Side-chain variants of a nanobody against a Bet v I/major latex protein

The starting design was a 121-residue nanobody that sat against loops and a neighboring helical stretch of its target, a Bet v I/major latex protein domain-containing protein from a flowering plant. All the structures here were predicted and all the outcomes computed from their interfaces, with nothing measured.

Target sequence: MHGQVSNELEVDVPASKVWEIYGTTKLPQLTQEALKDFVEKVEIVGDGGVGSTVKIVFVPGVIPGITWYKKKYTKVDNENRVKETEDVEGGYLDLGFTLYRVRFEIIEKDKDSSIIKSTVEYDLKDEAAANASIISIAPYAKLAQAAKEQLIKTKA

Starting nanobody: EVQLLESGGGLVQPGGSLRLSCAASGFTSITLYSYWVRQAPGKGPEWVSTINDKSGVLYYADSVKGRFTISRDNSKNTLYLQMNSLRAEDTAVYYCAKITTDENGNLSNYRGQGTLVTVSS

A model of the two together, with the target as the first chain:
């Protein structure tokens, strides 16, 4: 089965400023701080370009049966402000997911405001369909809110 | 005021049984998962078991599968862990926990204060 969930958050900050976080390794660093109740450790290999990897180690128990996963940056489009990642090891792939992709899009609303759009896209084996219940956009919505709060503080 | 309160710990011989309880109060958010984590002396936390509150699907760590049973009583707002065939390596402080979501989709992870289980001759 194929599925997709999304979140959009408006931010009164130029898209270029939002992209300084989302388009770089600052985003996984922010993840560790913003989601500390769920994420124990973030390990980054690479400079943030395509082929970079991020290993996420979870606080024990927050996702049933999953203690960690590794994702790879598959698209970093600075012109259009789009980043995509795909899981390559562990986590969701061990639960019958054959695709787990996250897409971040920083959409310019006007010169002083933007939209953070986060999308989780997945393919799941039919025999594992019950595991679709663990898919949630909430962590990425929380991350977007944390980025907004950080950017508003530096704007003041 | 949200609260998770564990009870039922104590001293038990190897091969014995204990039933842990976790009373939940003050929650207005929707519970997604209820789970148990344990921490043995000198070690980091270890996940034990989870129930998906919506689907009722149960999950167990390999170290406890076949010996421990997670269950709940929604009328009493209480989570349980039945522990059978206890071993010395099961000695730990056991914490119950909940993951919740609010109307805005914000996740929270709550953990109780724990109850001590000692498995010893």
């Amino acid at each position: 089965m194929h599925g997709q969930v999304s979140n959009e958050l408006e931010v009164d900050v130029p898209a270029s400023k939002v992209w300084e976080i989302y388009g770089t390794t600052k985003l996984p660093q922010l993840t560790q701080e913003a989601l500390k109740d769920f994420v124990e450790k973030v390990e980054i290999v690479g400079d943030g370009g395509v082929g970079s990897t991020v290993k996420i180690v979870f606080v024990p128990g927050v996702i049933p049966g999953i203690t960690w996963y590794k994702k790879k940056y598959t698209k970093v489009d600075n012109e259009n402000r789009v980043k995509e990642t795909e899981d390559v090891e562990g986590g969701y792939l061990d639960l019958g997911f054959t695709l787990y992709r996250v897409r971040f899009e920083i959409i310019e609303k006007d010169k002083d405001s933007s939209i953070i759009k986060s999308t989780v896209e997945y393919d799941l084996k039919d025999e594992a369909a019950a595991n679709a219940s663990i898919i949630s956009i909430a962590p990425y919505a929380k991350l977007a809110q944390a980025a907004k709060e950080q950017l508003i503080k530096t704007k003041a | 005021e949200v609260q998770l309160l564990e009870s039922g710990g104590g001293l038990v011989q190897p091969g014995g049984s204990l039933r842990l309880s976790c009373a939940a109060s003050g929650f207005t958010s929707i519970t997604l998962y209820s789970y148990w984590v344990r921490q043995a002396p000198g070690k980091g936390p270890e996940w034990v078991s989870t129930i998906n509150d919506k689907s009722g699907v149960l999950y167990y760590a390999d170290s406890v599968k076949g010996r421990f049973t997670i269950s709940r009583d929604n009328s009493k707002n209480t989570l349980y862990l039945q522990m059978n065939s206890l071993r010395a390596e099961d000695t730990a402080v056991y914490y119950c926990a909940k993951i919740t979501t609010d109307e805005n989709g914000n996740l929270s992870n709550y953990r109780g204060q724990g109850t001590l289980v000692t498995v010893s001759s």

Residues are numbered sequentially along each chain, without an antibody scheme. The nanobody gathered Y33 and Y35 of CDR1, framework W47, and T50 and Y59 of CDR2 around the target loop carrying G61, P64 and G65. From CDR3, I99, L107 and N109 converged on target F38, while N52 of CDR2 hydrogen-bonded to target S133.

The first design changed S to D at position 108 in CDR3, where the serine only grazed target F38. When this edit was modeled, the complex was essentially unaffected, and the starting design remained the current lead. The aspartate was just as marginal to the interface, which probably explains why its charge was tolerated. Elsewhere, binder Y33 picked up a contact with target I134, to no evident benefit.

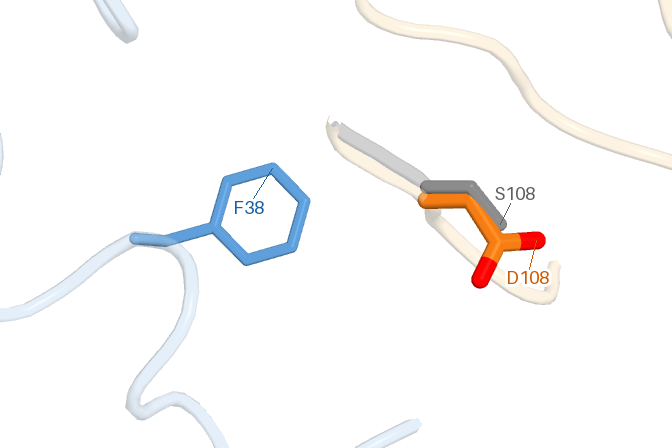
S to D at position 108 beside target F38, with the old side chain in gray, the new one in orange and the target in blue. Throughout, dashed lines are the polar contacts of just the one model drawn; some don't hold up in repeat predictions, and the text doesn't count them.

The next design combined Y to L at position 35 with I to Y at position 99. The tyrosine had rested on target G61, and the isoleucine on F38 and V62. This variant was predicted to perform worse than the current lead. It could not be placed reliably, so its contacts are unknown. Losing a flat ring against the glycine or crowding F38 could each have contributed.

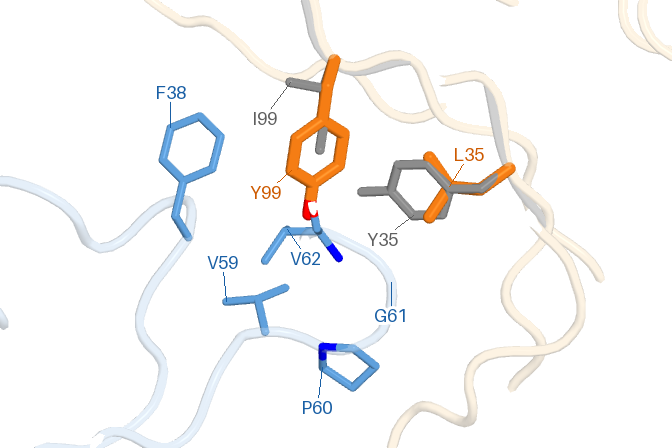
Y to L at position 35 and I to Y at position 99, overlaid on the earlier pose near target F38, G61 and V62.

N to A at position 109 removed a CDR3 amide that hydrogen-bonded to the backbone of target D37 and leaned on F38. Predicted binding deteriorated sharply, and no trustworthy pose emerged. A methyl group cannot make that bond and offers F38 less surface, so the asparagine probably helped anchor CDR3.

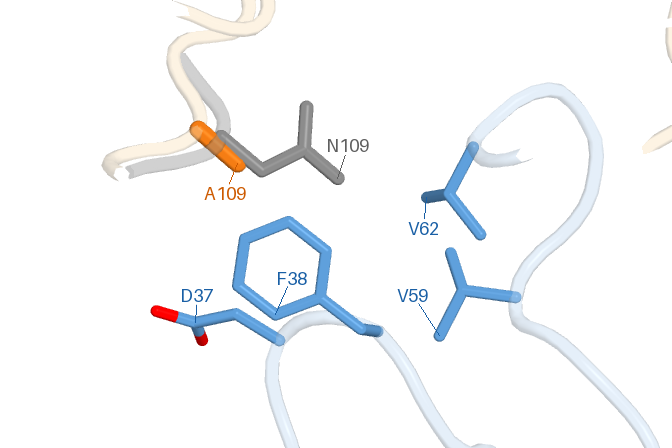
N to A at position 109, overlaid on the earlier pose near target D37 and F38.

L to W at position 107 enlarged the CDR3 side chain lodged among target F38, A138 and P139. The variant was expected to bind more weakly than the current lead. Its placement was uncertain, but a plausible reading is that the broad, rigid indole fitted poorly into a space that suited leucine.

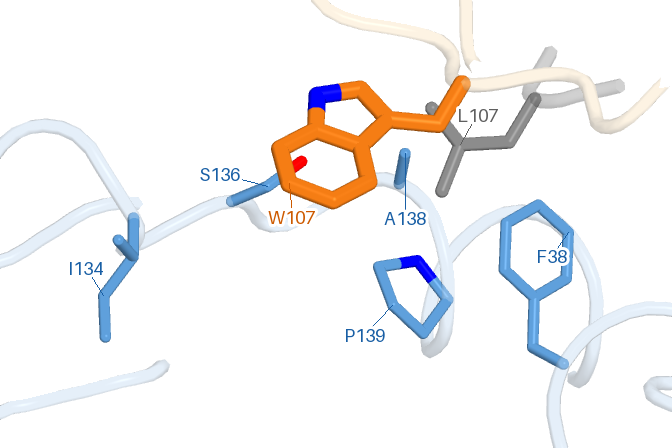
L to W at position 107 among target F38, A138 and P139.

Another design paired Y to F at position 35 with Y to R at position 59, replacing the rings that lay on target G61 and P64, respectively. When the pair was modeled, the complex was strongly destabilized and had no dependable geometry. Aromatic rings pack well on proline, so a flexible, charged arginine may have been a poor substitute, though the missing hydroxyl at position 35 could also have mattered.

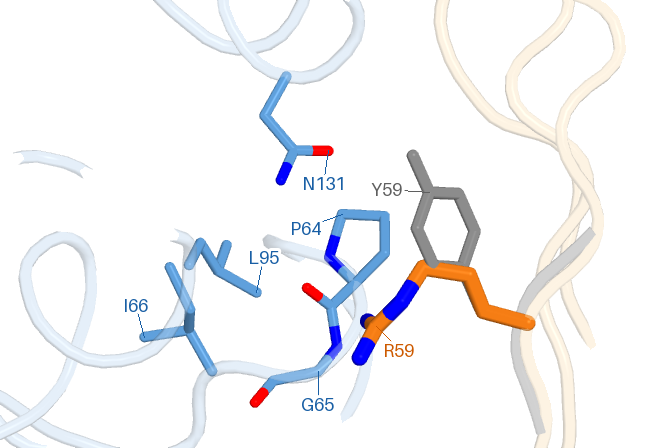
Y to R at position 59, superimposed on the earlier pose near target P64, G65 and N131.

Y to G at position 33 came together with N to H at position 109. The tyrosine had touched target P64, and the asparagine had engaged D37 and F38. In the prediction, this variant performed far worse than the current lead, and its position on the target was unresolved. Glycine removes the ring and loosens the backbone, while histidine might miss the bond to D37, but their shares of the loss cannot be separated.

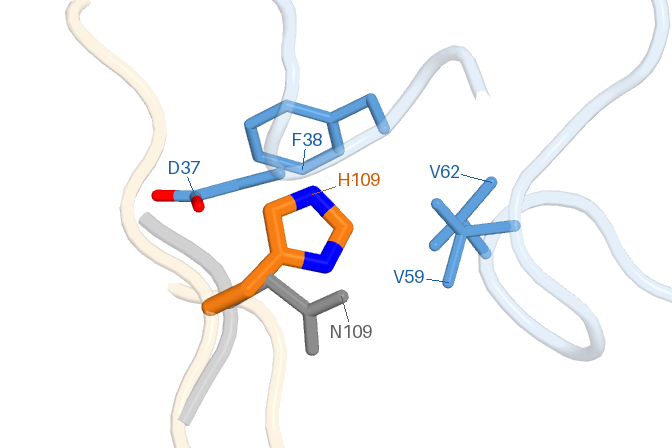
N to H at position 109, superimposed on the earlier pose near target D37 and F38.

Y to M at position 35 changed only the residue lying against target G61. Computed binding deteriorated badly, leaving no reliable contacts to inspect. Glycine exposes its backbone to a flat partner, and I suspect that flexible methionine could not reproduce the tyrosine's fit, however hydrophobic it was.

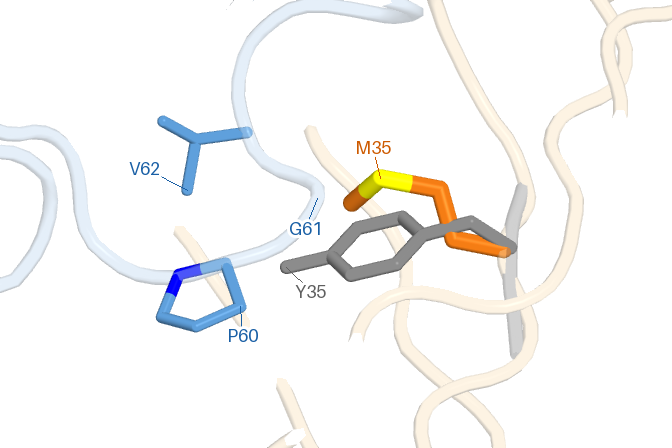
Y to M at position 35, overlaid on the earlier pose beside target P60, G61 and V62.

I to T at position 99 was then combined with N to A at position 109. Both original residues had touched target F38, with the isoleucine also reaching V62 and the asparagine bonding to D37. Weaker binding than the current lead's was predicted, without a convincing pose. The alanine could account for that by itself. The drop was smaller than with alanine alone, but no contacts were available to explain why.

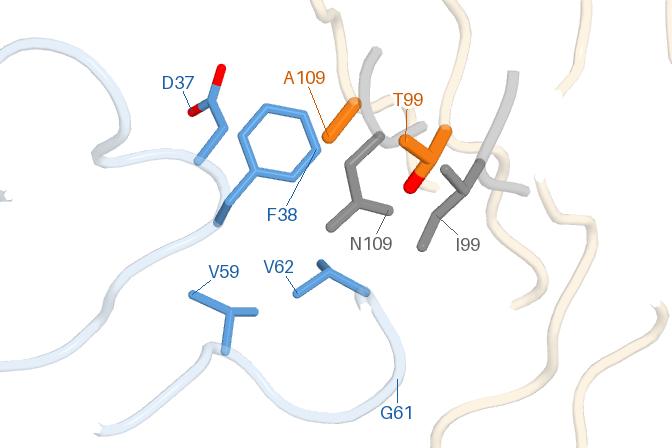
I to T at position 99 and N to A at position 109 near target D37, F38 and V62.

The next design changed L to I at position 107 and S to Q at position 108. The leucine had nestled against target F38, A138 and P139, while the serine merely brushed F38. Modeling these edits greatly destabilized the complex and left its arrangement in doubt. Isoleucine branches closer to the backbone than leucine, so shape may have mattered at position 107, although the glutamine cannot be excluded as a cause.

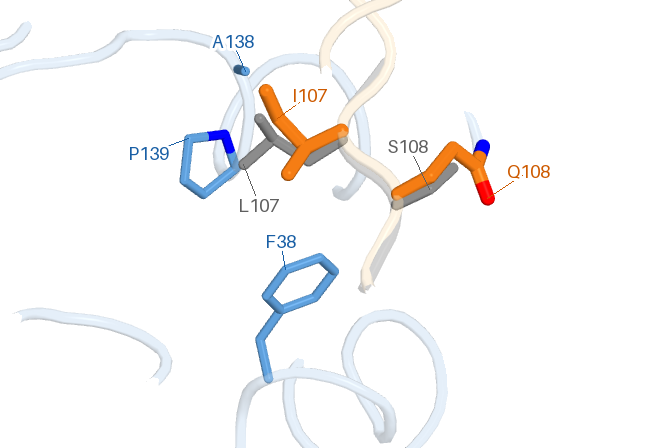
L to I at position 107 and S to Q at position 108, set on the earlier pose beside target F38, A138 and P139.

N to D at position 52 put a charge on the CDR2 residue that hydrogen-bonded to target S133. The variant was predicted to perform on par with the current lead and was not carried forward. Aspartate kept a bond to S133, presumably because a serine hydroxyl can donate to either an amide or a carboxylate of similar reach.

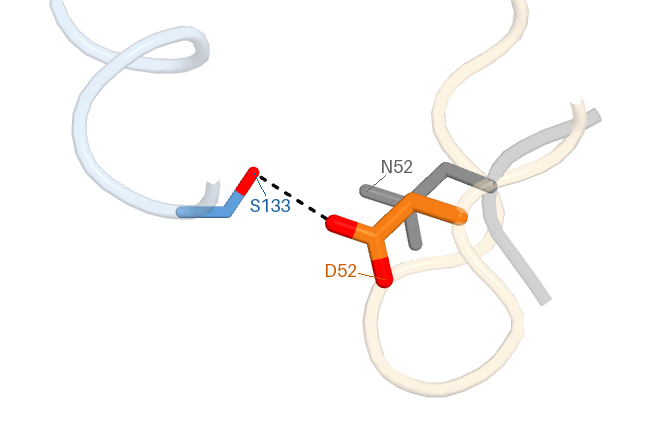
N to D at position 52 beside target S133.

Y to F at position 33 was paired with I to W at position 99, altering one residue that touched target P64 and another that touched F38 and V62. Modeled binding deteriorated steeply, and the nanobody found no well-defined seat. Forcing an indole into an isoleucine's space seems more disruptive than removing a hydroxyl, but this design did not isolate either edit.

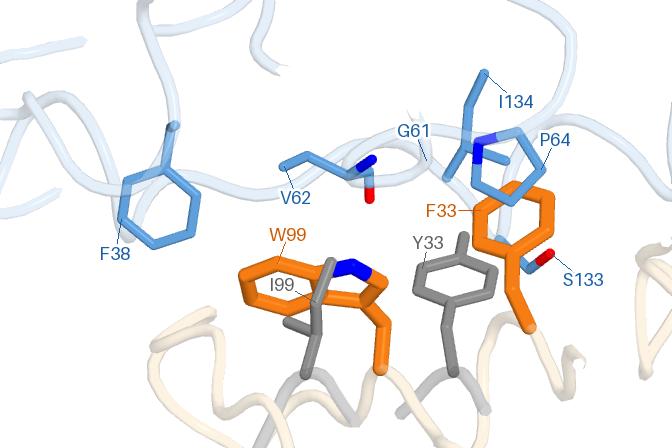
Y to F at position 33 and I to W at position 99 near target F38, V62, P64 and I134.

G to W at position 105 came with L to V at position 107. The glycine had scarcely reached target A138, whereas the leucine contacted F38, A138 and P139. This variant was expected to bind less well than the current lead. With no secure pose, I can only suggest that valine fell short of the leucine's partners, that tryptophan was too bulky, or both.

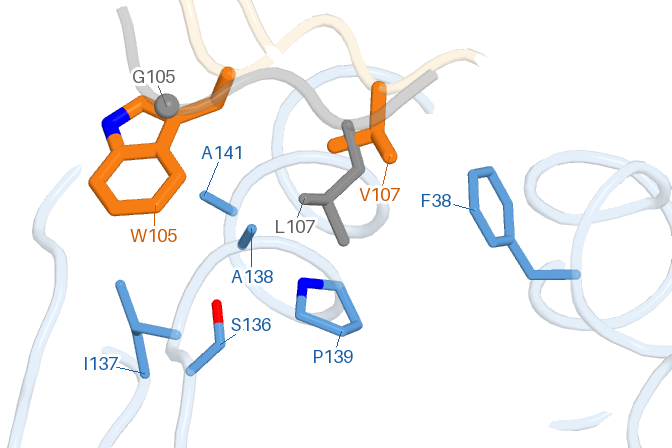
G to W at position 105 and L to V at position 107 near target F38, A138, P139 and A141.

N to Q at position 52 lengthened the side chain bonded to target S133 by a methylene. When it was modeled, the stability of the complex hardly changed, and the starting design stayed the current lead. Glutamine retained the hydrogen bond, added one to the S133 backbone and lay against that residue. The cost of ordering a longer polar side chain may have offset those gains.

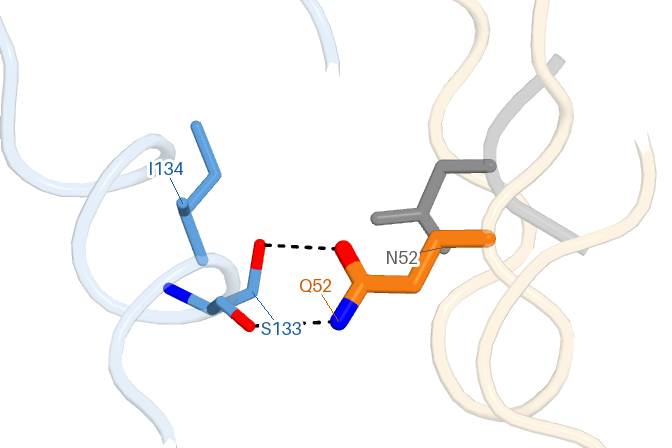
N to Q at position 52 beside target S133 and I134.

Another design combined Y to F at position 33 with N to H at position 52. The tyrosine had lain on target P64, and the asparagine had bonded to S133. The variant was predicted to perform far better than the current lead and replaced it, carrying both edits forward. F33 touched target I134 as well as P64, while H52 rested on S133 and hydrogen-bonded to its backbone. A ring without a hydroxyl may suit that nonpolar patch, and histidine may cover the serine well. Similar contacts had appeared earlier without benefit, however, so they do not fully explain the gain, and neither edit can take sole credit.

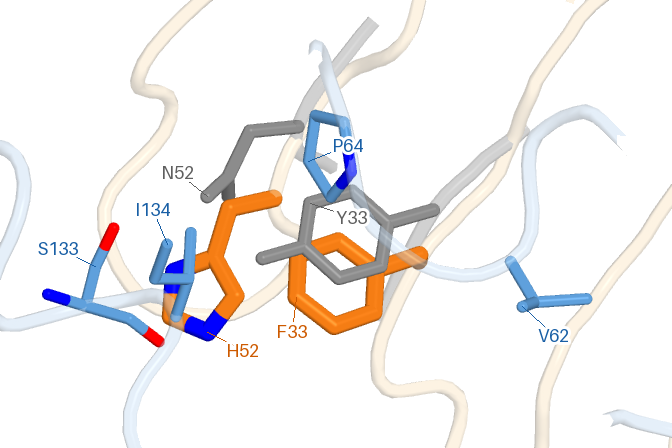
Y to F at position 33 and N to H at position 52 near target P64, S133 and I134.

On that background, G to L at position 105 added a side chain where CDR3 had only skimmed target A138. Predicted binding improved, and this design became the current lead. The leucine settled against target A138 and A141. Small alanines leave an accessible nonpolar surface on a helix, and burying it was the likely benefit.

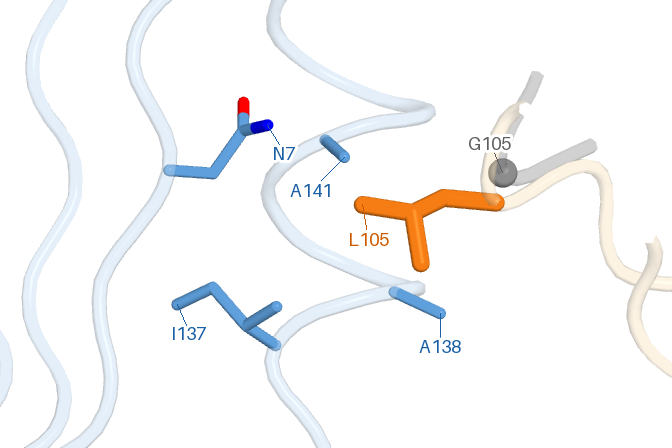
G to L at position 105 near target N7, I137, A138 and A141.

H to V at position 52 replaced the ring that lay on target S133 and bonded to its backbone. The variant was expected to bind more strongly than the current lead, and the edit was kept. Valine stayed against S133 without a hydrogen bond, but binder S55 now bonded to that serine, and binder Y59 reached target N131. The compact side chain probably let CDR2 settle so that a neighbor could take over the polar role.

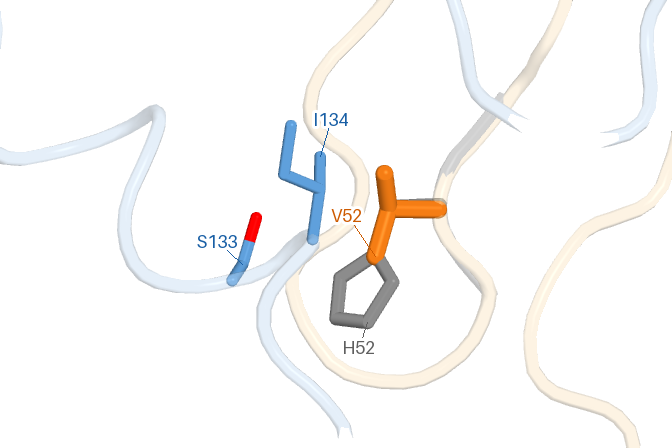
H to V at position 52 beside target S133 and I134.

Y to N at position 35 exchanged the ring on target G61 for a small amide. Computed binding deteriorated severely, and the current lead was retained. Yet the asparagine still touched G61 and hydrogen-bonded to its backbone, and binder V37 gained a contact with target P60. These contacts do not explain the loss. As with methionine, the broad face of the tyrosine may have been what was missing.

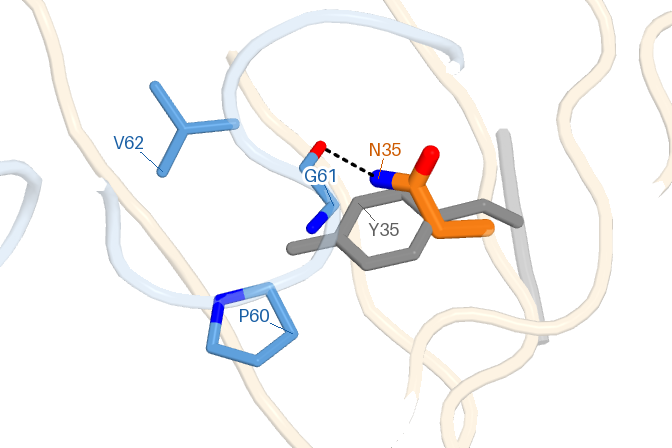
Y to N at position 35 beside target P60, G61 and V62.

The best design of the series differed from the start by Y to F at position 33, N to V at position 52 and G to L at position 105. It ranked far above the starting design in predicted binding, and its interface was modeled with confidence.

Its sequence: EVQLLESGGGLVQPGGSLRLSCAASGFTSITLFSYWVRQAPGKGPEWVSTIVDKSGVLYYADSVKGRFTISRDNSKNTLYLQMNSLRAEDTAVYYCAKITTDENLNLSNYRGQGTLVTVSS

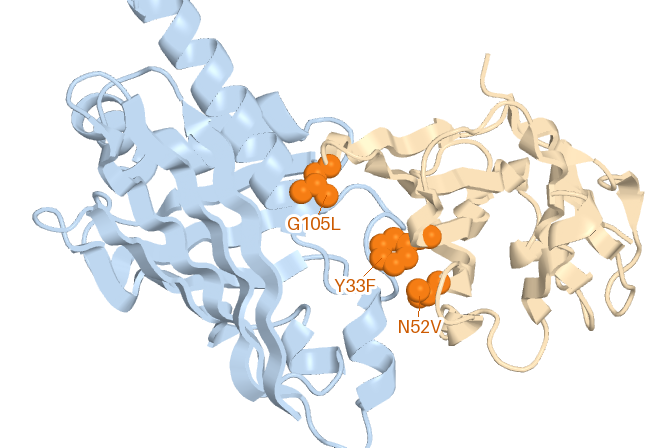
The whole final complex, with the target in pale blue, the nanobody in pale orange and the side chains that differ from the start as orange spheres.

Against this target, the predictions favored an aromatic cradle for the loop from P60 to G65, built from binder F33, Y35, W47 and Y59 with support from P45 and T50. Every design that replaced Y35 lost ground, even one that gained a hydrogen bond. Around target F38, they favored medium-sized aliphatic side chains, binder I99 and L107, together with the N109 amide bonded to the target's D37 backbone. The evidence is firmest for Y35, L107 and N109, since Y59 and I99 were changed only in paired edits.

Along the target's helical stretch, the predictions preferred leucine at binder position 105 to cover A138 and A141, and compact valine at position 52 against S133, with binder S55 supplying the hydrogen bond. They argued against giving up the tyrosine at position 35, trimming away the amide at 109 or putting large aromatics at 99 and 107, and against assuming that an extra hydrogen bond will make a better design.